User: The target is the bacterial large ribosomal subunit protein uL18.

Target sequence: MKKKNIFGAKDRPRLSVYRSNGQIYAQIIDDVEGKTLASSSSLKIKSGKKSEKAKSAGIEIAKSAIAKKINTVVFDRGKFKYHGRVKALAEGAREGGLVF

Starting nanobody: QVQLQESGGGSVQAGGSLRLSCVASGSTLGPNMMDWYRQAPGKQRELVAGITRLKFTRYGDFVKGRFTISRDNAKNTVYLQMDSLKPEDTAVYYCAAKLNIGINNPEEYWGHGTQVTVSS

This is the structural model for those sequences.
């Protein structure tokens, strides 16, 4: 069976994570409207180890979301395991106040 | 399990001030996000203010700079300083927290509420 797609709406949008070999990216998406409400990545973070940069990206997207009164999201790790940089980003997002 | 206890409510004349407190207990680490909500008779509950452990804040639109949320992480306590109070601020004020339990399964905790009454 195909894995069910995780879906987010305006009241609980989707926190989508994408990881490449060098970078990690996050978006908060309203799947009903097809809009990205907030985003972050490790690309512009200049210092630290990859896991530290991932955590900082998590904190950054949480700060942006809280400012837009978005608190509760549905976490979507996609095809990536919940460990390493994906876990670090998620922990940063939670520390920054996102709930999932 | 987290338990939330509000205090500091009471009666005040319009233009006055009150300071609400909410203490979180039952967890080694305090919740990452703590909010104040209010509910007046016949109205829906509405967000007043929220603060994260990293001190990111948010406010309901009606606040317009009159209230200030702050947090003492060592005491797992959040405070709501309410200045320039108006009769329309009369409500029960609730402290709330959502905790991350696993992935995509958060749990929500509420205090019992504290009454704020503002006389004209």
């Amino acid at each position: 069976m195909k894995k069910k797609n995780i879906f987010g709406a305006k009241d609980r949008p989707r926190l989508s994570v994408y990881r490449s070999n060098g970078q990690i990216y996050a978006q908060i998406i309203d799947d009903v409207e097809g809009k990205t409400l907030a985003s972050s990545s490790s690309l512009k973070i200049k210092s630290g180890k990859k896991s530290e940069k991932a955590k900082s990206a998590g904190i950054e997207i949480a700060k942006s979301a809280i400012a837009k009164k978005i608190n509760t999201v549905v976490f979507d790790r996609g095809k990536f395991k919940y460990h390493g940089r994906v876990k670090a980003l998620a922990e940063g997002a939670r520390e920054g106040g996102l709930v999932f | 399990q987290v338990q939330l206890q509000e205090s500091g409510g009471g009666s005040v004349q319009a233009g006055g001030s009150l300071r609400l407190s909410c203490v979180a207990s039952g967890s080694t680490l305090g919740p990452n996000m703590m909010d104040w909500y209010r509910q007046a008779p016949g109205k829906q509950r509405e967000l007043v203010a929220g603060i994260t452990r990293l001190k990111f804040t948010r406010y309901g639109d009606f606040v317009k700079g009159r209230f200030t949320i702050s947090r003492d992480n060592a005491k797992n306590t959040v405070y709501l300083q309410m200045d320039s109070l108006k009769p329309e601020d009369t409500a029960v004020y609730y402290c709330a927290a959502k905790l991350n339990i696993g992935i995509n399964n958060p749990e929500e905790y509420w205090g019992h509420g504290t009454q704020v009454t503002v006389s004209s």

Model: Every structure and binding outcome here is predicted rather than measured.

User: Numbering each chain sequentially, the first step is M to V at position 33 in the binder's CDR1. M33 only grazes target I66, N71 and G97. What happens?

Model: The variant is a far poorer predicted binder than its parent, the starting design. It has no reliable pose, and the methionine's light contacts don't explain so large a loss.

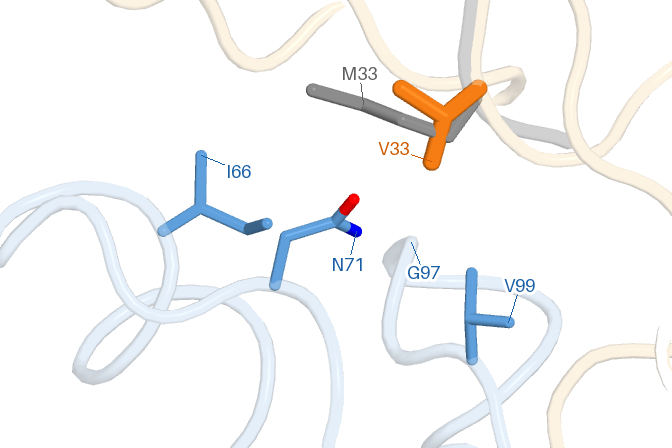
M to V at position 33, overlaid on the parent's pose near target I66, N71, G97 and V99, with the old side chain gray, the new orange and target residues blue. Here and below, any dashes link polar atoms that lie close in one sampled model; the text goes by what most predictions agree on, which may be fewer bonds.

User: Binder N32 hydrogen-bonds to the backbone of target R94. What about N to Q at position 32?

Model: Predicted binding is about the same, so the parent stays. Q32 merely brushes target R94 and G97, but new packing elsewhere, on target N71, V99 and R12, may offset the lost bond.

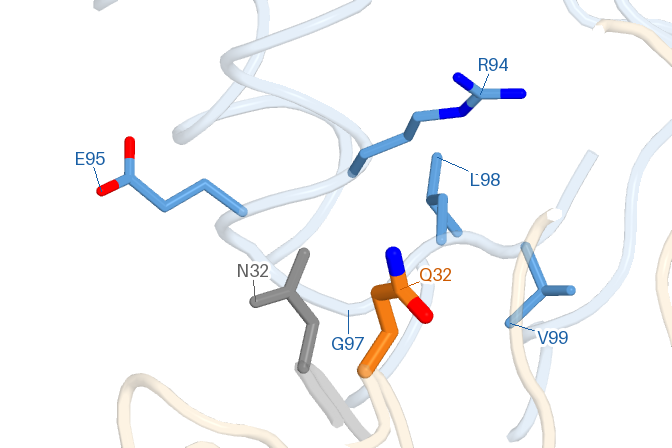
N to Q at position 32, with target R94, E95 and G97.

User: In CDR2, L54 rests against target E95. How does L to F at position 54 fare?

Model: By the model, it is much less likely to bind, and it is dropped. No dependable pose emerges; perhaps the rigid ring fits poorly here.

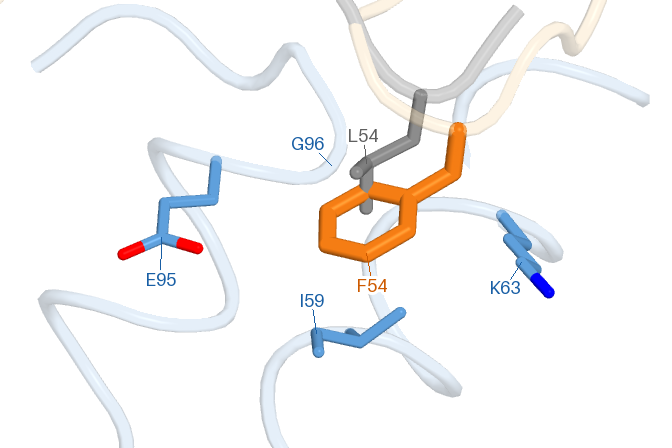
L to F at position 54, overlaid on the parent's pose near target I59, K63 and E95.

User: And N to Y at position 100, in CDR3? The asparagine lies against target R94 and hydrogen-bonds to the backbone of target F100.

Model: This is inferior to the parent by the score. The tyrosine packs against target R94 and V99 but loses the backbone bond, and hydrogen bonds from other binder residues to target R94, K69 and T72 vanish too. The bulky ring may shift the interface.

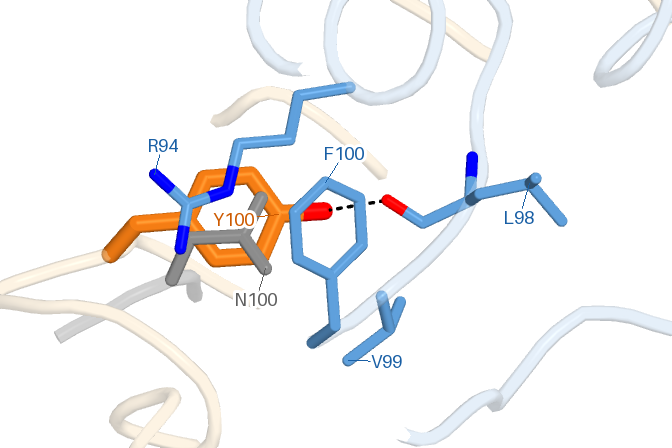
N to Y at position 100, with target R94, V99 and F100.

User: Binder T57 hardly reaches target I66. What does T to L at position 57 do?

Model: It is computed to be neutral and isn't kept. Leucine also just skims I66, so its extra hydrophobic surface probably goes unused. Elsewhere, binder N100 gains a hydrogen bond to the backbone of target L98.

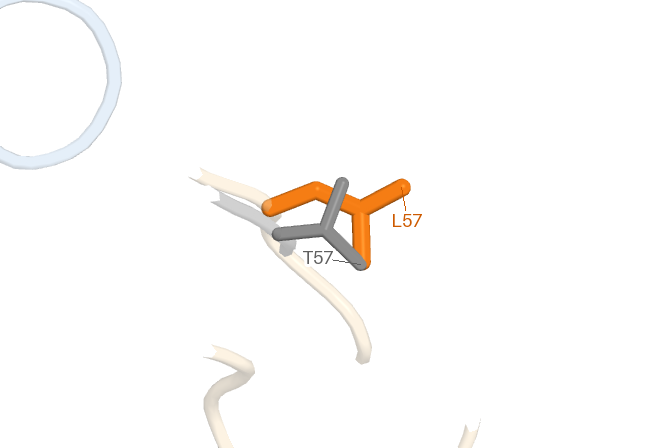
T to L at position 57, with no target residue close enough to draw.

User: What about L to Y at position 54, where the leucine contacts target E95?

Model: The mutation is computed to be strongly unfavorable, so leucine stays. Y54 packs against target I59 and E95 and hydrogen-bonds to E95. Those contacts don't explain the drop, though the phenylalanine result also suggests that aromatic rings are unwelcome.

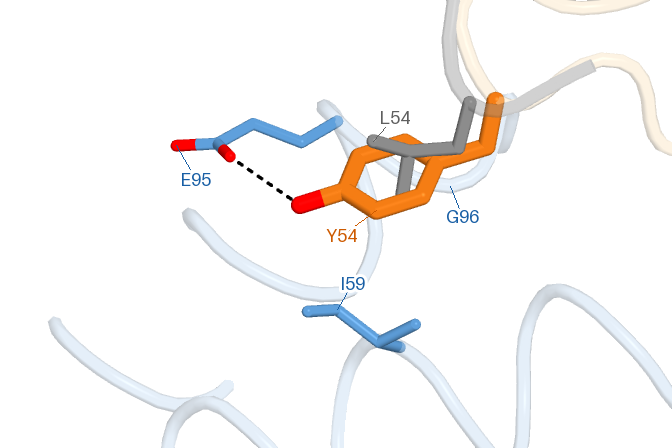
L to Y at position 54, with target I59, E95 and G96.

User: Binder D35 lightly touches target N71. How does D to F at position 35 compare?

Model: It is far inferior by the score and is discarded. F35 finds no stable target contact, while binder Y59 and K98 lose their hydrogen bonds to target K69 and T72. A large ring replacing a small acid may disturb the nanobody's own packing.

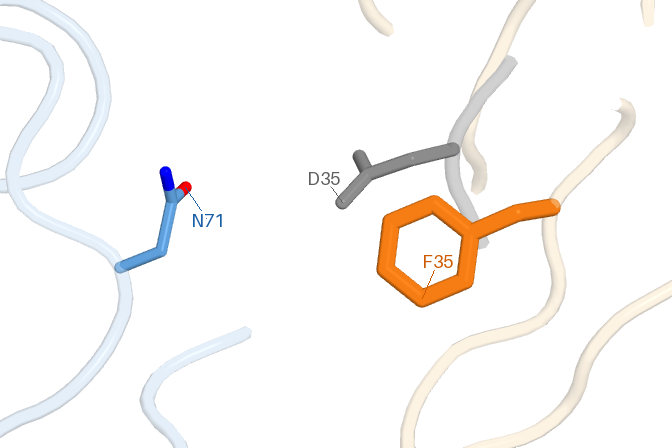
D to F at position 35, with target N71.

User: In CDR3, P106 sits against target V99. What comes of P to Y at position 106?

Model: This is a better predicted binder and becomes the parent. Y106 keeps V99 and also reaches target R12 and T72, so the ring probably helps by covering more surface. Binder M33 now packs against target N71, binder R58 hydrogen-bonds to target K69's backbone, and binder K98 trades its hydrogen bond to T72 for packing.

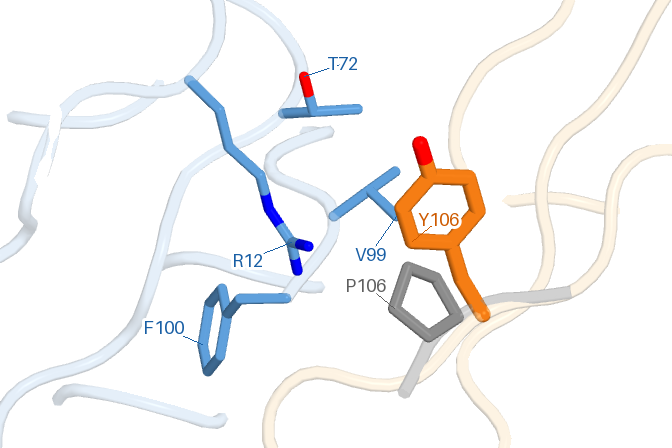
P to Y at position 106, with target R12, T72 and V99.

User: In this parent, L54 touches target I59 and E95. What about L to S at position 54?

Model: The model makes it less likely to bind, so the parent stands. Serine hydrogen-bonds to the backbone of E95 but gives up the packing. Taken with the aromatic variants, this suggests the site prefers a medium-sized aliphatic side chain.

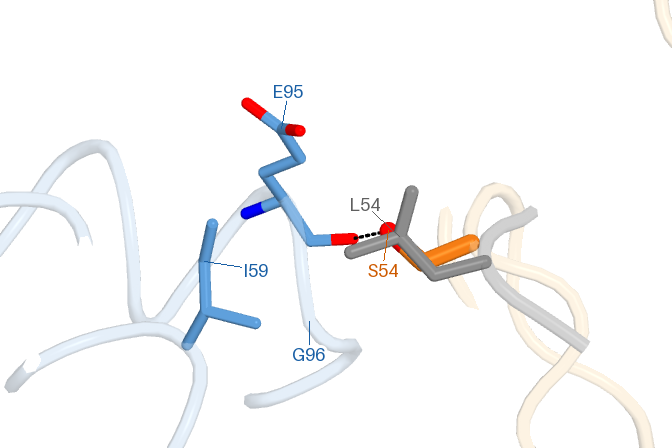
L to S at position 54, with target I59, E95 and G96.

User: The next step is R to M at position 58. The arginine lies against target I66 and N71 and hydrogen-bonds to target K69's backbone. What is the result?

Model: It is superior by the score and becomes the parent, carrying Y106 along. M58 packs against target I66 and K69, although binder K98 and Y106 lose their packing on target T72 and R12, respectively. A flexible, uncharged chain plausibly suits the hydrophobic I66 and avoids putting positive charge beside K69.

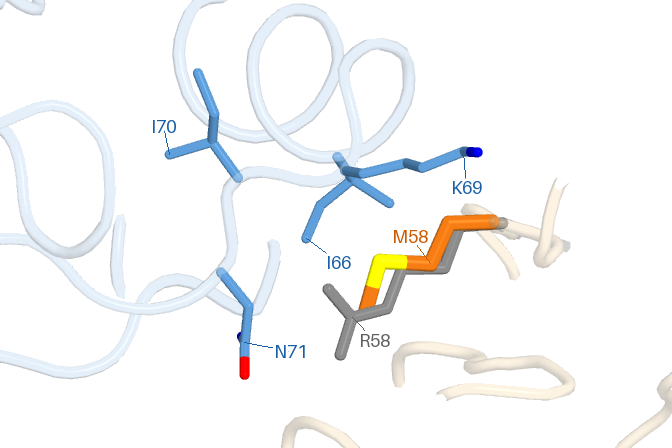
R to M at position 58, with target I66, K69 and N71.

User: Binder N104 contacts target V74 and F75, hydrogen-bonds to F75's backbone, and bonds through its own backbone to target R12. What does N to Q at position 104 do?

Model: It gives a poorer predicted binder and is set aside. Of those contacts, Q104 retains only the F75 packing. The longer side chain probably misplaces the amide, and gains elsewhere, at target G96, N71 and R94, don't compensate.

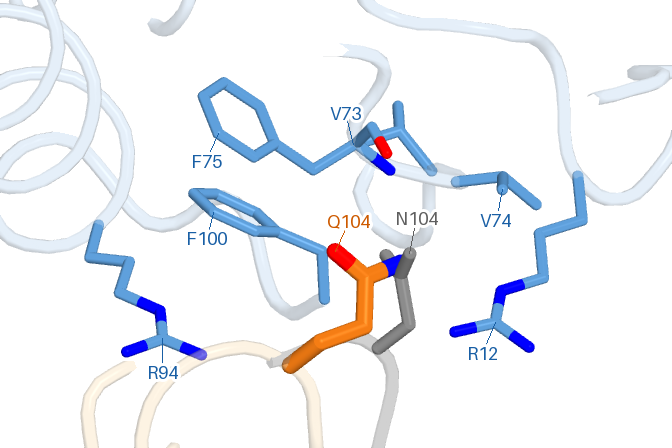
N to Q at position 104, with target R12, V74 and F75.

User: And I to L at position 103, where the isoleucine nestles against target F75 and Y82?

Model: The two are about level by the score, so isoleucine stays. Leucine keeps both contacts and adds target F100. This aromatic patch seems to accept either aliphatic shape.

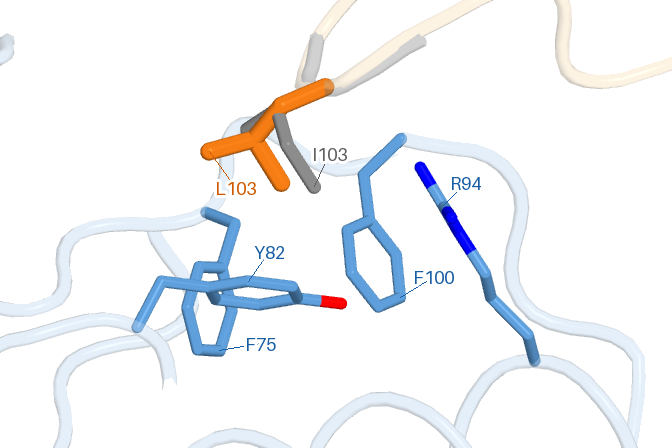
I to L at position 103, with target F75, Y82 and F100.

User: Binder N100 now touches target R94 and V99 and still bonds to target F100's backbone. How about N to E at position 100?

Model: That is computed to be highly unfavorable and is not carried forward. The variant cannot be placed with confidence. Like tyrosine, glutamate lacks the short amide that the backbone bond may require, however inviting the positive R94 looks for an acid.

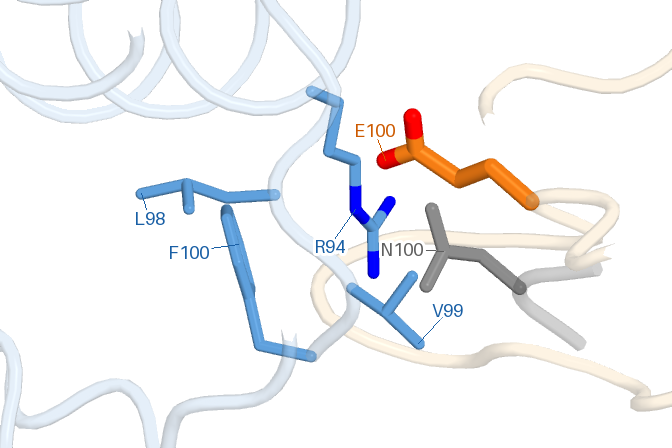
N to E at position 100, overlaid on the parent's pose near target R94, V99 and F100.

User: The backbone of binder Y59 hydrogen-bonds to target K69. What follows from Y to W at position 59?

Model: By the model, it is about as likely to bind, and the parent is retained. W59 only grazes K69, binder M58 loses its packing on target I66, and binder K98 regains target T72. The contacts don't make clear why this costs so little.

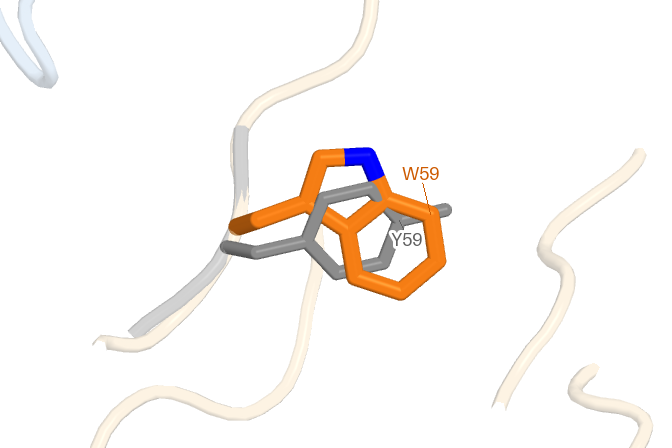
Y to W at position 59, with no target residue near enough to show.

User: What about N to S at position 104, where the asparagine engages target R12, V74 and F75?

Model: Serine is inferior by the score, so asparagine remains. S104 makes only glancing contact with target R94 and F100, while the same gains elsewhere appear as with glutamine. With both shorter and longer polar side chains falling behind, asparagine's reach seems to matter.

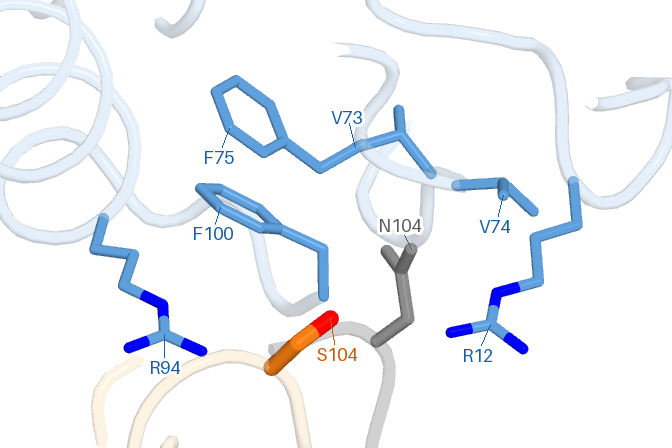
N to S at position 104, with target F75, R94 and F100.

User: How does N to Q at position 32 fare in the current parent, where N32 still bonds to target R94's backbone?

Model: It is again an equivalent predicted binder and isn't adopted. Q32 packs against target R94 and E95, which may make up for the missing hydrogen bond.

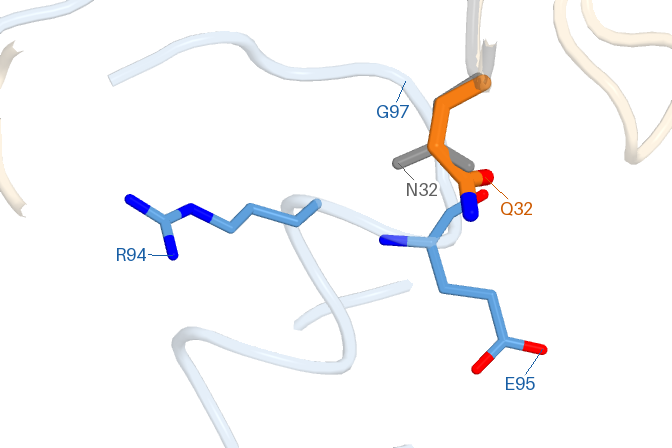
N to Q at position 32, with target R94, E95 and G97.

User: Which design is best overall?

Model: The one combining P to Y at position 106 with R to M at position 58. It is a far better predicted binder than the start, with a confidently modelled interface.

Final sequence: QVQLQESGGGSVQAGGSLRLSCVASGSTLGPNMMDWYRQAPGKQRELVAGITRLKFTMYGDFVKGRFTISRDNAKNTVYLQMDSLKPEDTAVYYCAAKLNIGINNYEEYWGHGTQVTVSS

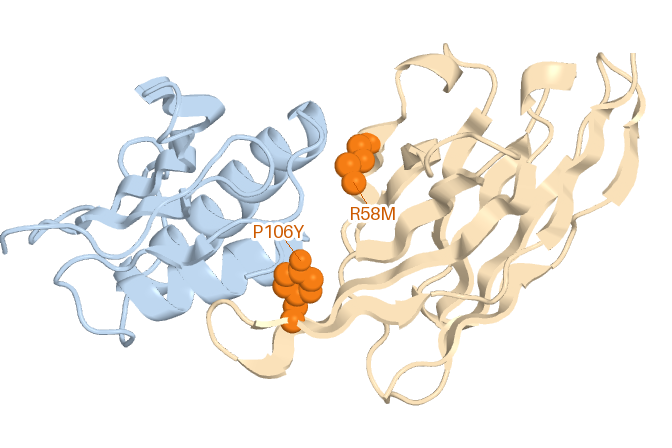
The final complex, with the target pale blue, the binder pale orange and its changed side chains, M58 and Y106, as orange spheres.

User: What does this target want from a binder?

Model: The predictions favor a largely nonpolar CDR2 face, with T52, L54, F56 and M58 covering the target's helical surface around I59, I66, E95 and G96. Binder M33 adjoins that patch, and binder D61 forms a salt bridge with target K69, though T52, F56 and D61 are untested by mutation.

In CDR3, they favor asparagines at 100 and 104 to bond with the target's backbone, isoleucine or leucine at 103 against target F75 and Y82, and tyrosine at 106 over target T72 and V99. Binder positions 32, 57 and 59 tolerate the mutations tried, without gain.

The predictions argue against valine at binder position 33, phenylalanine at 35, aromatics or serine at 54, and replacing the asparagine at 100 or 104, even when new contacts appear in exchange.